The target is phosphoribosyl-ATP pyrophosphatase.

Target sequence: MGERTANVEPRPVGPVLEELAATIAGRWDADPEASYTVRLLKGPEDRVLKKVCEEAVEVALASKDGDHDHVRYEAADLVYHLMVCLERQGVSLEELAGELAARFK

Starting nanobody, numbered sequentially along the chain: QVQLVESGGGLVQAGDSLRLSCAASGRTSIILATAWFRQAPGKEREFVAAIVMDDGGTYYADSVRGRFTISKDNAKNTVNLRMNSLKSEDTAIYYCAAMVNPIIDKFDEPESYSYWGQGTQVTVSS

The two are predicted to dock like this:
């Protein structure tokens, strides 16, 4: 059975992603042993790379179950870990958006 | 979504060892880290130890470092706290907690944890 995270209020995409990117970037200044995000930013690169792969699989599994709320949950986890990976590589949210926008014709 | 059940508490004498277990059920794949907190009468809930589920990394409060060991058993979906050299100051209700939100993610803060067990009592007599 799928997991429900019911009652999630829709929010504007841009501001939420900008806030998330800023939150992740701010963790460079935090204690390297104090939080989950700092461990991903400052730890071995494979740690975040493994999480990206694992969350992508969870999205696929939730999709095969047809569980709308669970897909939303796992997709949010995937986006988070992908954005940590982008931060480590110095790829900004604006650069990602530019890459995507260039594909609209 | 996740349920946590603690076990293994009890009454022991100072210097003894005790092992607590936290069994997770439900959608356990969403758990990023599992932690133990404790609360003595009249005190705030205090961080004890945490383990990161995907790589086994651990973090300990200074007051228990070297005496307590947190570990996980993925096959049983359990996280254990082995408590050696117990002191009367260790007397408290011990709670298991699960972190699922990577944005509010400080290991030693209760607000970082979305799911909590009901607690198990540990009493260390002198």
């Amino acid at each position: 059975m799928g997991e429900r995270t019911a009652n999630v209020e829709p929010r504007p995409v841009g501001p939420v992603l900008e806030e998330l990117a800023a939150t992740i970037a701010g963790r460079w200044d935090a204690d390297p042993e104090a939080s989950y995000t700092v461990r991903l930013l400052k730890g071995p690169e494979d740690r975040v790379l493994k999480k990206v792969c694992e969350e992508a699989v969870e999205v696929a599994l939730a999709s095969k179950d047809g569980d709308h709320d669970h897909v939303r949950y796992e997709a949010a986890d995937l986006v988070y870990h992908l954005m940590v990976c982008l931060e480590r590589q110095g790829v900004s949210l604006e650069e990602l958006a530019g890459e995507l926008a260039a594909r609209f014709k | 979504q996740v349920q946590l059940v603690e076990s293994g508490g009890g009454l022991v004498q100072a210097g003894d060892s005790l092992r607590l277990s936290c069994a997770a059920s439900g959608r356990t794949s969403i758990i990023l880290a599992t932690a133990w907190f404790r609360q003595a009468p009249g005190k705030e809930r205090e961080f004890v130890a945490a383990i990161v589920m995907d790589d086994g990394g651990t973090y300990y409060a200074d007051s228990v470092r070297g005496r307590f060991t947190i570990s996980k058993d993925n096959a049983k979906n359990t996280v254990n706290l082995r408590m050696n050299s117990l002191k009367s100051e260790d007397t408290a209700i011990y709670y298991c907690a699960a972190m699922v939100n990577p944005i509010i993610d400080k290991f030693d803060e209760p607000e970082s944890y979305s799911y909590w067990g009901q607690g198990t009592q540990v009493t260390v007599s002198s």

All structures and effects described here come from computational prediction, and real binding may differ.

Q: What happens when the binder's Ile30 in CDR1 is mutated to Arg and its Ile103 in CDR3 to Val?

A: The pair is predicted to strengthen binding and becomes the baseline, the design that further mutations build on. Arg30 lies against target Tyr73, as isoleucine did. The shorter Val103 loses target Leu20 but keeps the contact with target Tyr80 and the backbone hydrogen bond to target Arg27. These contacts do not explain the gain.

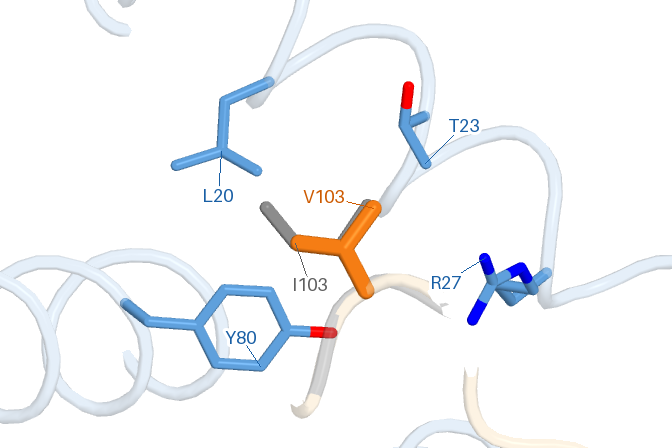
Ile103 to Val near target Leu20, Arg27 and Tyr80, with the old side chain gray, the new one orange and target residues blue. Dashes in these pictures mark polar contacts in a single prediction; only those that persist from model to model count as bonds in the text.

Q: How does the binder fare with Asp105 to Leu and Phe107 to Ile, both in CDR3?

A: It ranks far lower, with no reliably placed complex. In the baseline, Asp105 forms a salt bridge with target Arg27 and hydrogen bonds with target Ser35, Tyr36 and Thr37, while Phe107 covers target Ala34 to Tyr36 and Arg39. Losing both the charge and the ring plausibly unseats CDR3.

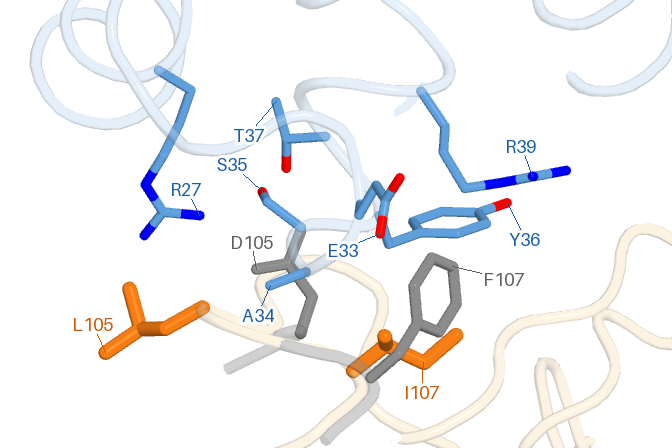
Asp105 to Leu and Phe107 to Ile, with target Arg27, Tyr36 and Arg39.

Q: What follows from Leu32 to Trp in CDR1, Val52 to Asn in CDR2 and Asp105 to Arg?

A: Predicted affinity is much lower, and the binder's position becomes uncertain. Leu32 and Val52 had offered compact nonpolar surfaces to target Tyr36 and Arg39, respectively. Arg105 would also bring a positive charge toward target Arg27, probably replacing attraction with repulsion.

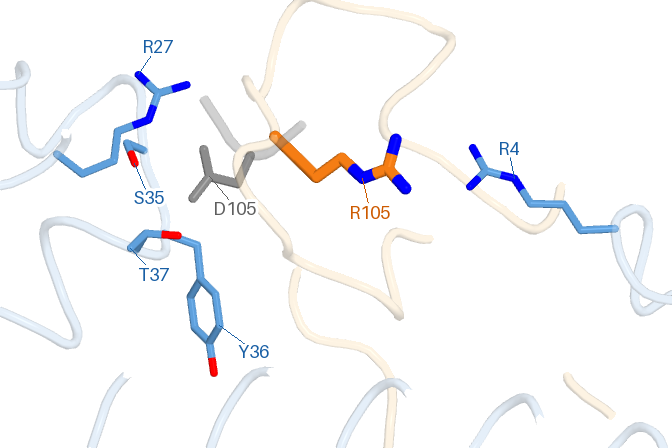
Asp105 to Arg, with target Arg27, Ser35 and Thr37.

Q: What is the effect of Leu32 to Ile, with Val100 to Leu and Lys106 to Tyr in CDR3?

A: This design ranks higher and is the new baseline. Lys106 only grazed target Ala34 and Ser35, whereas the tyrosine ring rests against both, plus target Arg27 and Ala30. Ile32 still meets target Tyr36, and binder Tyr59 gains target Ala34.

That added surface may outweigh the losses. Position 100 gives up its backbone hydrogen bond to target Tyr73, Val103 leaves target Tyr80, and the binder's own Arg27 leaves target Asp67 and His70.

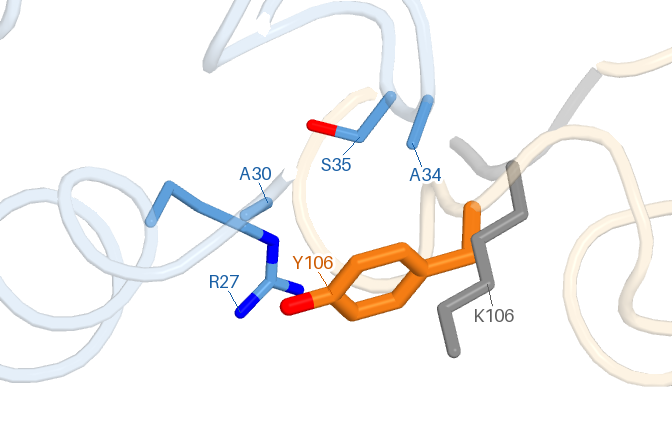
Lys106 to Tyr, with target Arg27, Ala30, Ala34 and Ser35.

Q: What if the binder's Arg27, in CDR1, goes to Trp and Asp105 to Val?

A: Binding is predicted to weaken sharply, and no dependable pose emerges. Binder Arg27 was only brushing target Glu3, so suspicion falls on Val105, whose side chain can form neither a salt bridge nor hydrogen bonds.

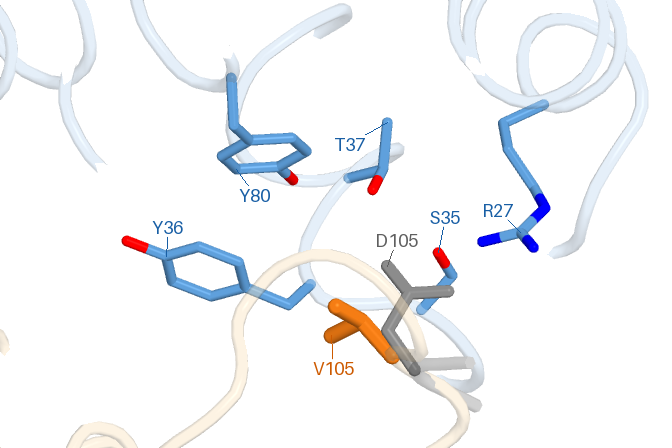
Asp105 to Val, with target Arg27, Ser35 and Thr37.

Q: How does Arg30 to Trp perform alongside Val52 to Met and Gly57 to Leu in CDR2?

A: The design ranks lower, so the baseline stays. Trp30 keeps target Tyr73, adds target His70 and hydrogen bonds to target Glu74. Met52 preserves valine's contacts with target Tyr36 and Arg39, and Leu57 only skims target Arg39 and Arg47. The decline has no evident cause here, and it shows that extra contacts need not mean a better design.

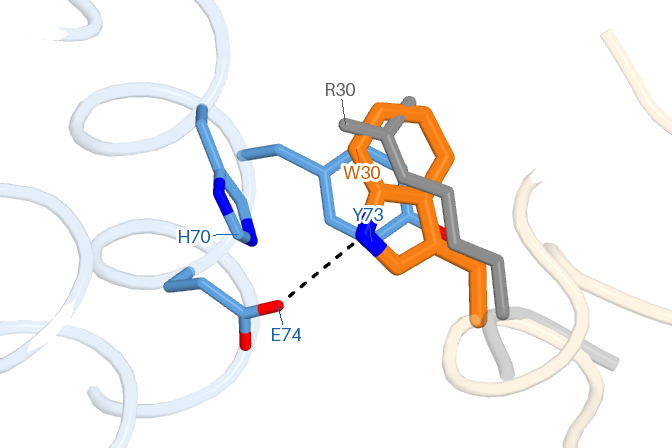
Arg30 to Trp, with target His70, Tyr73 and Glu74.

Q: What comes of Met53 to Trp and Gly57 to Tyr in CDR2, plus Ile104 to Phe in CDR3?

A: The trio is predicted to diminish binding greatly. Position 53 makes no lasting contact before or after, and position 104 still only grazes target Arg27. Tyr57 reaches target Glu33 and Arg39, but binder Val52 loses Arg39, Asp105 loses a hydrogen bond to the target Tyr36 backbone, and Tyr106 loses target Ala34. The added bulk may nudge established contacts out of place.

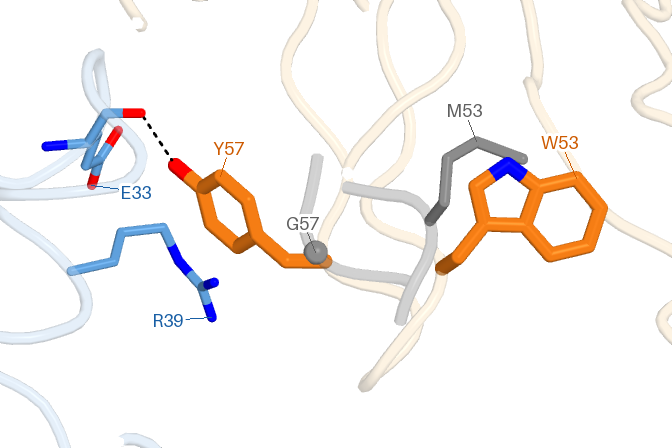
Gly57 to Tyr and Met53 to Trp, with target Glu33 and Arg39.

Q: Where does a design with Asp55 to Met in CDR2, Asp105 to Glu and Phe107 to Trp rank?

A: Far lower, with no trustworthy binding arrangement. Neutral methionine cannot reproduce the salt bridges from Asp55 to target Arg39 and Arg47. Glu105 keeps its charge but may be too long for aspartate's hydrogen bonds, and Trp107 enlarges a ring already in close contact. Any of these could contribute.

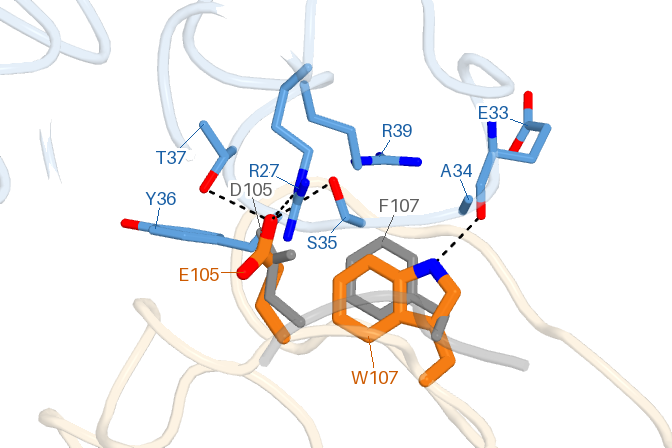
Phe107 to Trp and Asp105 to Glu, with target Arg27, Tyr36 and Arg39.

Q: What do Pro102 to Gln, Ile104 to Arg, Glu109 to Arg and Glu111 to Ser, all in CDR3, do together?

A: They are predicted to boost binding and are carried forward as the baseline. Gln102 retains proline's contacts with target Tyr36 and Tyr80 and its backbone hydrogen bond to target Thr37, while its amide allows a new hydrogen bond to target Asp77. The other three new residues have no persistent target contact. Gln102 is thus a plausible source of the gain, though indirect effects of the others remain possible.

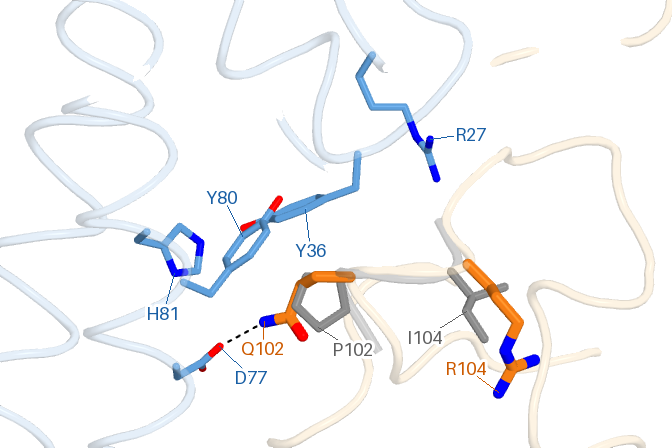
Pro102 to Gln and Ile104 to Arg, with target Tyr36, Asp77 and Tyr80.

Q: What results from Asp54 to Gly in CDR2 with Asp105 to Asn?

A: Predicted affinity is far lower. Gly54 forfeits the salt bridge to target Lys51. Asn105 still hydrogen bonds to target Arg27, Tyr36 and Thr37, but loses the salt bridge and the bond to target Ser35. Binder Gln102 also slips from target Tyr36 and Thr37. Asparagine's similar shape seems able to preserve a pose, while the lost charges probably matter.

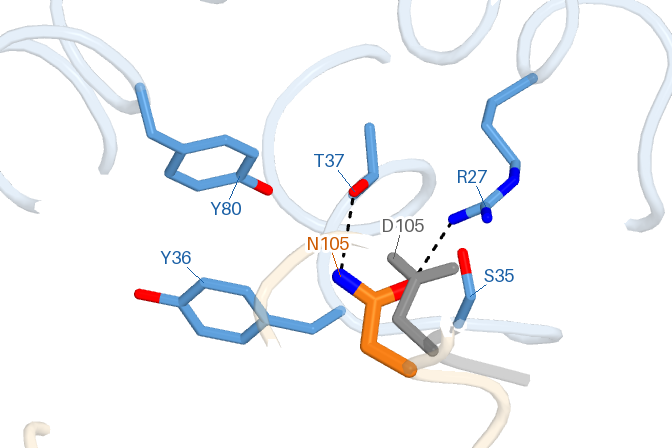
Asp105 to Asn, with target Arg27, Tyr36 and Thr37.

Q: How do Ile32 to Leu, Asp105 to Val and Tyr106 to Lys affect the design?

A: It ranks much lower and has no well-defined pose. Leu32 and Lys106 both allowed a complex in the starting nanobody, although lysine gives up tyrosine's broad contact around target Ala34. The loss of Asp105's polar network is therefore the likelier reason for the collapse.

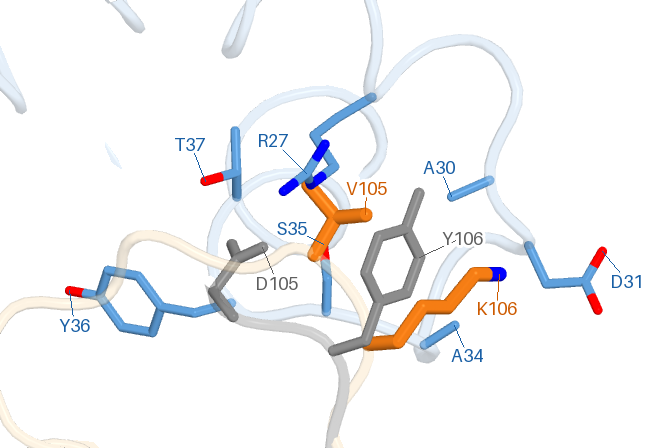
Asp105 to Val and Tyr106 to Lys, laid onto the earlier design's pose, with target Arg27, Ala34 and Ser35.

Q: What about Arg30 to Leu, Gly57 to Arg and Phe107 to Trp?

A: These are predicted to weaken binding substantially. Leu30 keeps target Tyr73, and Arg57 gains a salt bridge with target Glu33. However, Trp107 lacks phenylalanine's contact with target Arg39, binder Val52 loses target Tyr36 and Arg39, and Asp54 parts from target Lys51. The larger side chains may displace CDR2, costing more than the new salt bridge supplies.

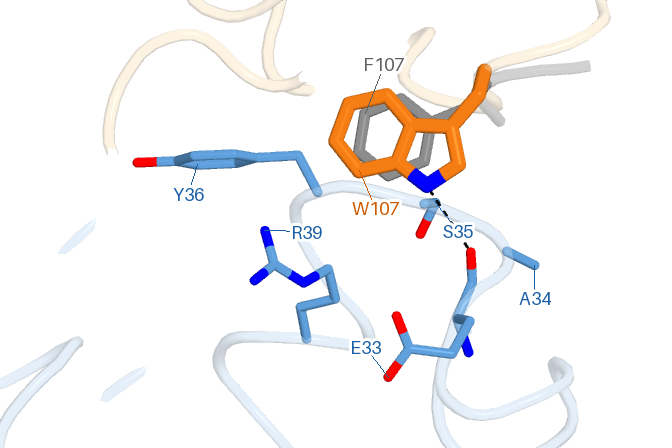
Phe107 to Trp, with target Glu33, Ala34, Tyr36 and Arg39.

Q: What happens with Arg30 to Glu, Asp54 to Asn, Tyr106 to Trp and Phe107 to Tyr?

A: The design ranks far below the baseline. Glu30 pairs with target Arg4 but sits near the like charge of target Glu74. Neutral Asn54 loses the salt bridge to target Lys51. Trp106 reaches the same residues as tyrosine, while Tyr107 loses target Arg39. Poorer charge matching and a disturbed fit at 107 may both play a part.

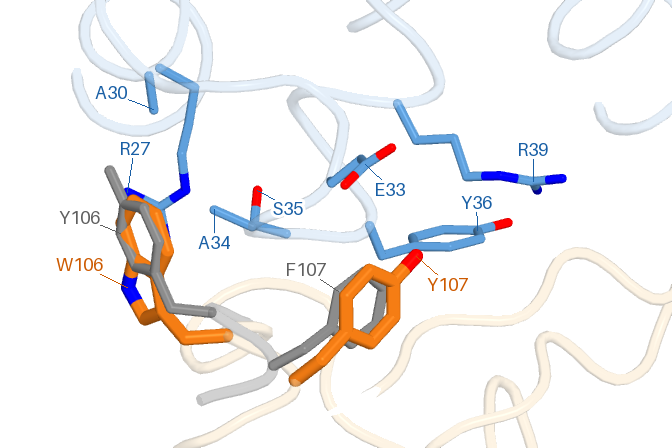
Phe107 to Tyr and Tyr106 to Trp, with target Arg27, Ala34 and Arg39.

Q: How does the binder respond to Ile32 to Phe and Val103 to Gln?

A: Predicted affinity is much lower, and the complex cannot be modelled reliably. Ile32 had rested against target Tyr36, where an aromatic ring may be too bulky, as with Trp32 earlier. Val103 bonded to target Arg27 through its backbone, which a longer, polar side chain might shift.

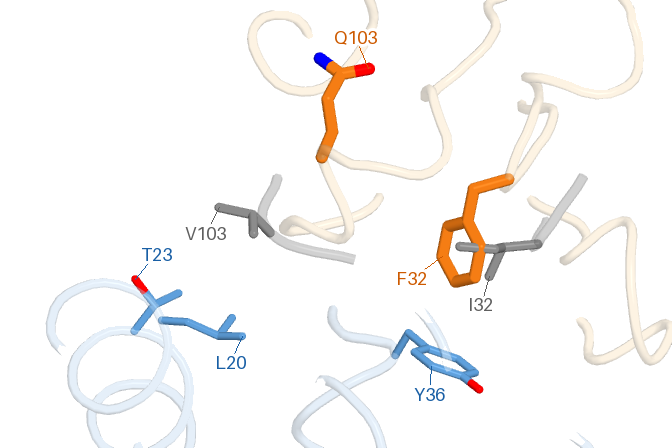
Val103 to Gln and Ile32 to Phe, with target Leu20, Thr23 and Tyr36.

Q: What is the outcome of Arg30 to Trp, Gly57 to Gln, Gln102 to Tyr and Asp105 to Tyr?

A: Binding is predicted to diminish steeply, with the pose left unresolved. Trp30 and larger residues at 57 have allowed a complex before, which points toward CDR3. There, bulky rings replace the glutamine bonded to target Asp77 and the aspartate paired with target Arg27.

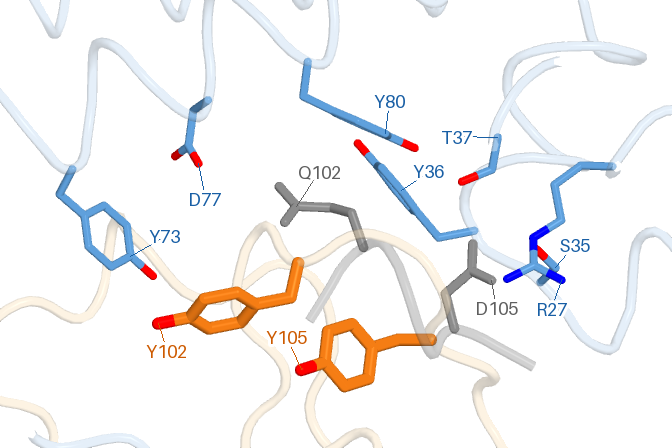
Gln102 to Tyr and Asp105 to Tyr, with target Arg27, Asp77 and Tyr80.

Q: And Gln102 to Met with Asp105 to Tyr?

A: This pair also ranks far lower, without a credible pose. Methionine resembles glutamine in size but lacks an amide to offer target Asp77. Since nonpolar proline was tolerated at 102, the uncharged, oversized Tyr105 is the stronger suspect.

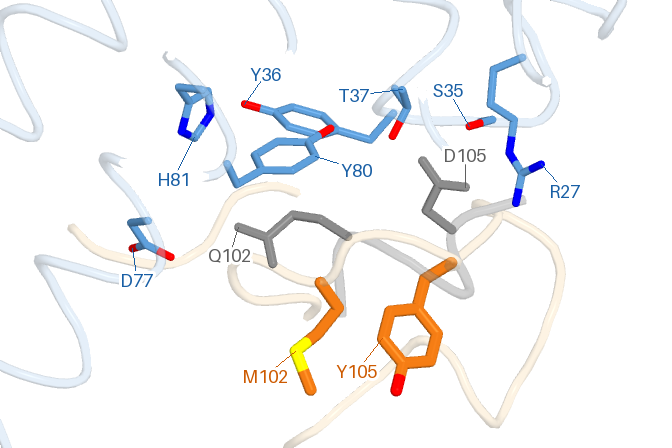
Asp105 to Tyr and Gln102 to Met, with target Arg27, Thr37 and Asp77.

Q: What follows from Ile32 to Leu, Asp105 to Phe, Tyr106 to Arg and Phe107 to Ile?

A: The set is predicted to weaken binding severely, leaving the binder's placement in doubt. Beyond the modest swap beside target Tyr36, it replaces the whole Asp-Tyr-Phe stretch that grips target Arg27 and the loop around target Ala34. A ring at 105 is unlikely to compensate for the lost charge and neighboring rings.

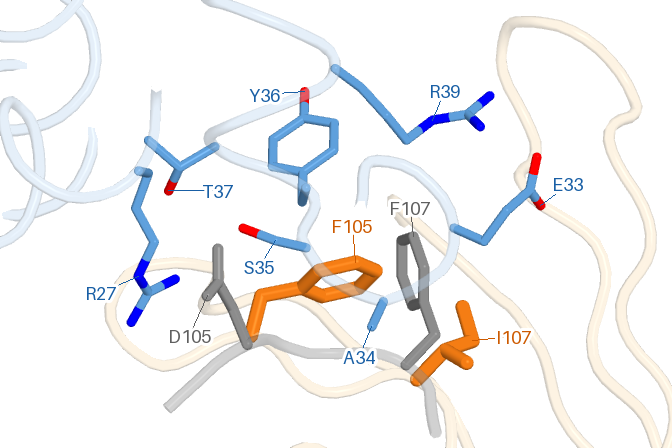
Asp105 to Phe and Phe107 to Ile, with target Arg27, Ala34 and Tyr36.

Q: How do Arg30 to Tyr, Asp54 to Thr, Tyr59 to Trp in CDR2 and Asp105 to Val fare?

A: Predicted affinity is far lower, and no convincing complex forms. The mutations remove the charges that paired with target Lys51 and Arg27, and alter the side chains lying against target Tyr73, Glu33 and Ala34. The result matches the other Val105 designs, though the blame may be shared.

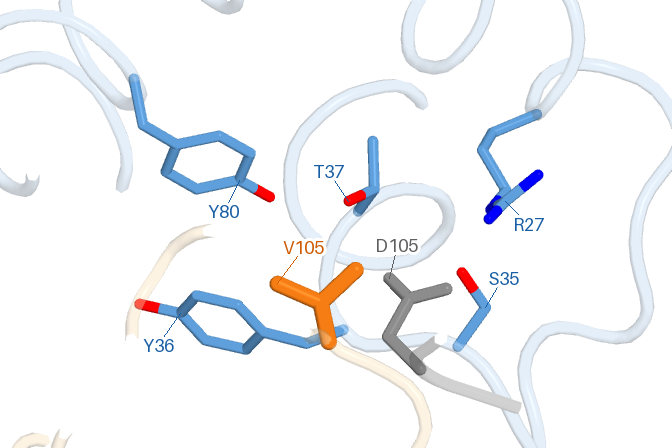
Asp105 to Val, with target Arg27, Tyr36 and Thr37.

The best design overall is the baseline that introduces Gln102. It carries Arg30, Ile32, Leu100, Gln102, Val103, Arg104, Tyr106, Arg109 and Ser111, ranks far higher than the starting nanobody, and has a confidently predicted interface.

Final sequence: QVQLVESGGGLVQAGDSLRLSCAASGRTSRIIATAWFRQAPGKEREFVAAIVMDDGGTYYADSVRGRFTISKDNAKNTVNLRMNSLKSEDTAIYYCAAMLNQVRDYFDRPSSYSYWGQGTQVTVSS

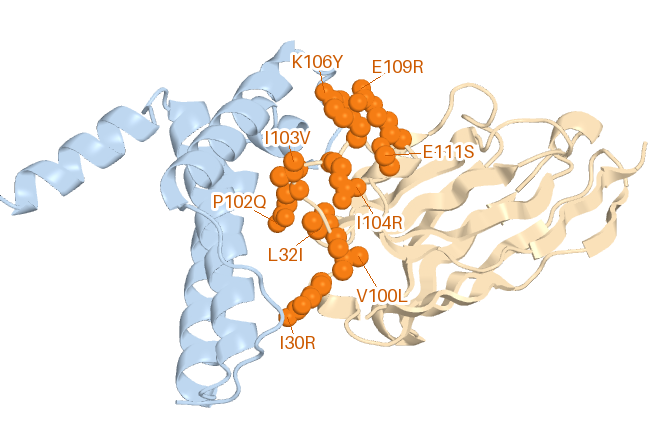
The final complex, with the target pale blue, the binder pale orange and side chains that differ from the start as orange spheres.

For this target, the predictions favor a CDR3 centered on Asp105, whose short, acidic side chain pairs with target Arg27 and hydrogen bonds around target Ser35 to Thr37. Every design replacing it ranks far lower, although each carries other mutations too. Beside it, they favor the aromatic Tyr106 and Phe107 against the target's Ala34 loop, Val103 with its backbone bonded to target Arg27, and Gln102 contacting target Tyr36 and Tyr80 while bonding to Asp77.

Outside CDR3, they favor acidic Asp54 and Asp55 facing target Lys51, Arg39 and Arg47, and compact nonpolar Ile32 and Val52 at target Tyr36. Tyr59 lies against target Glu33 and Ala34, and Arg30 against target Tyr73. The changes to avoid, judging from these combined mutations, are removing those acidic charges, replacing Phe107, putting aromatics at 32 and enlarging Gly57, even when the larger residue adds contacts.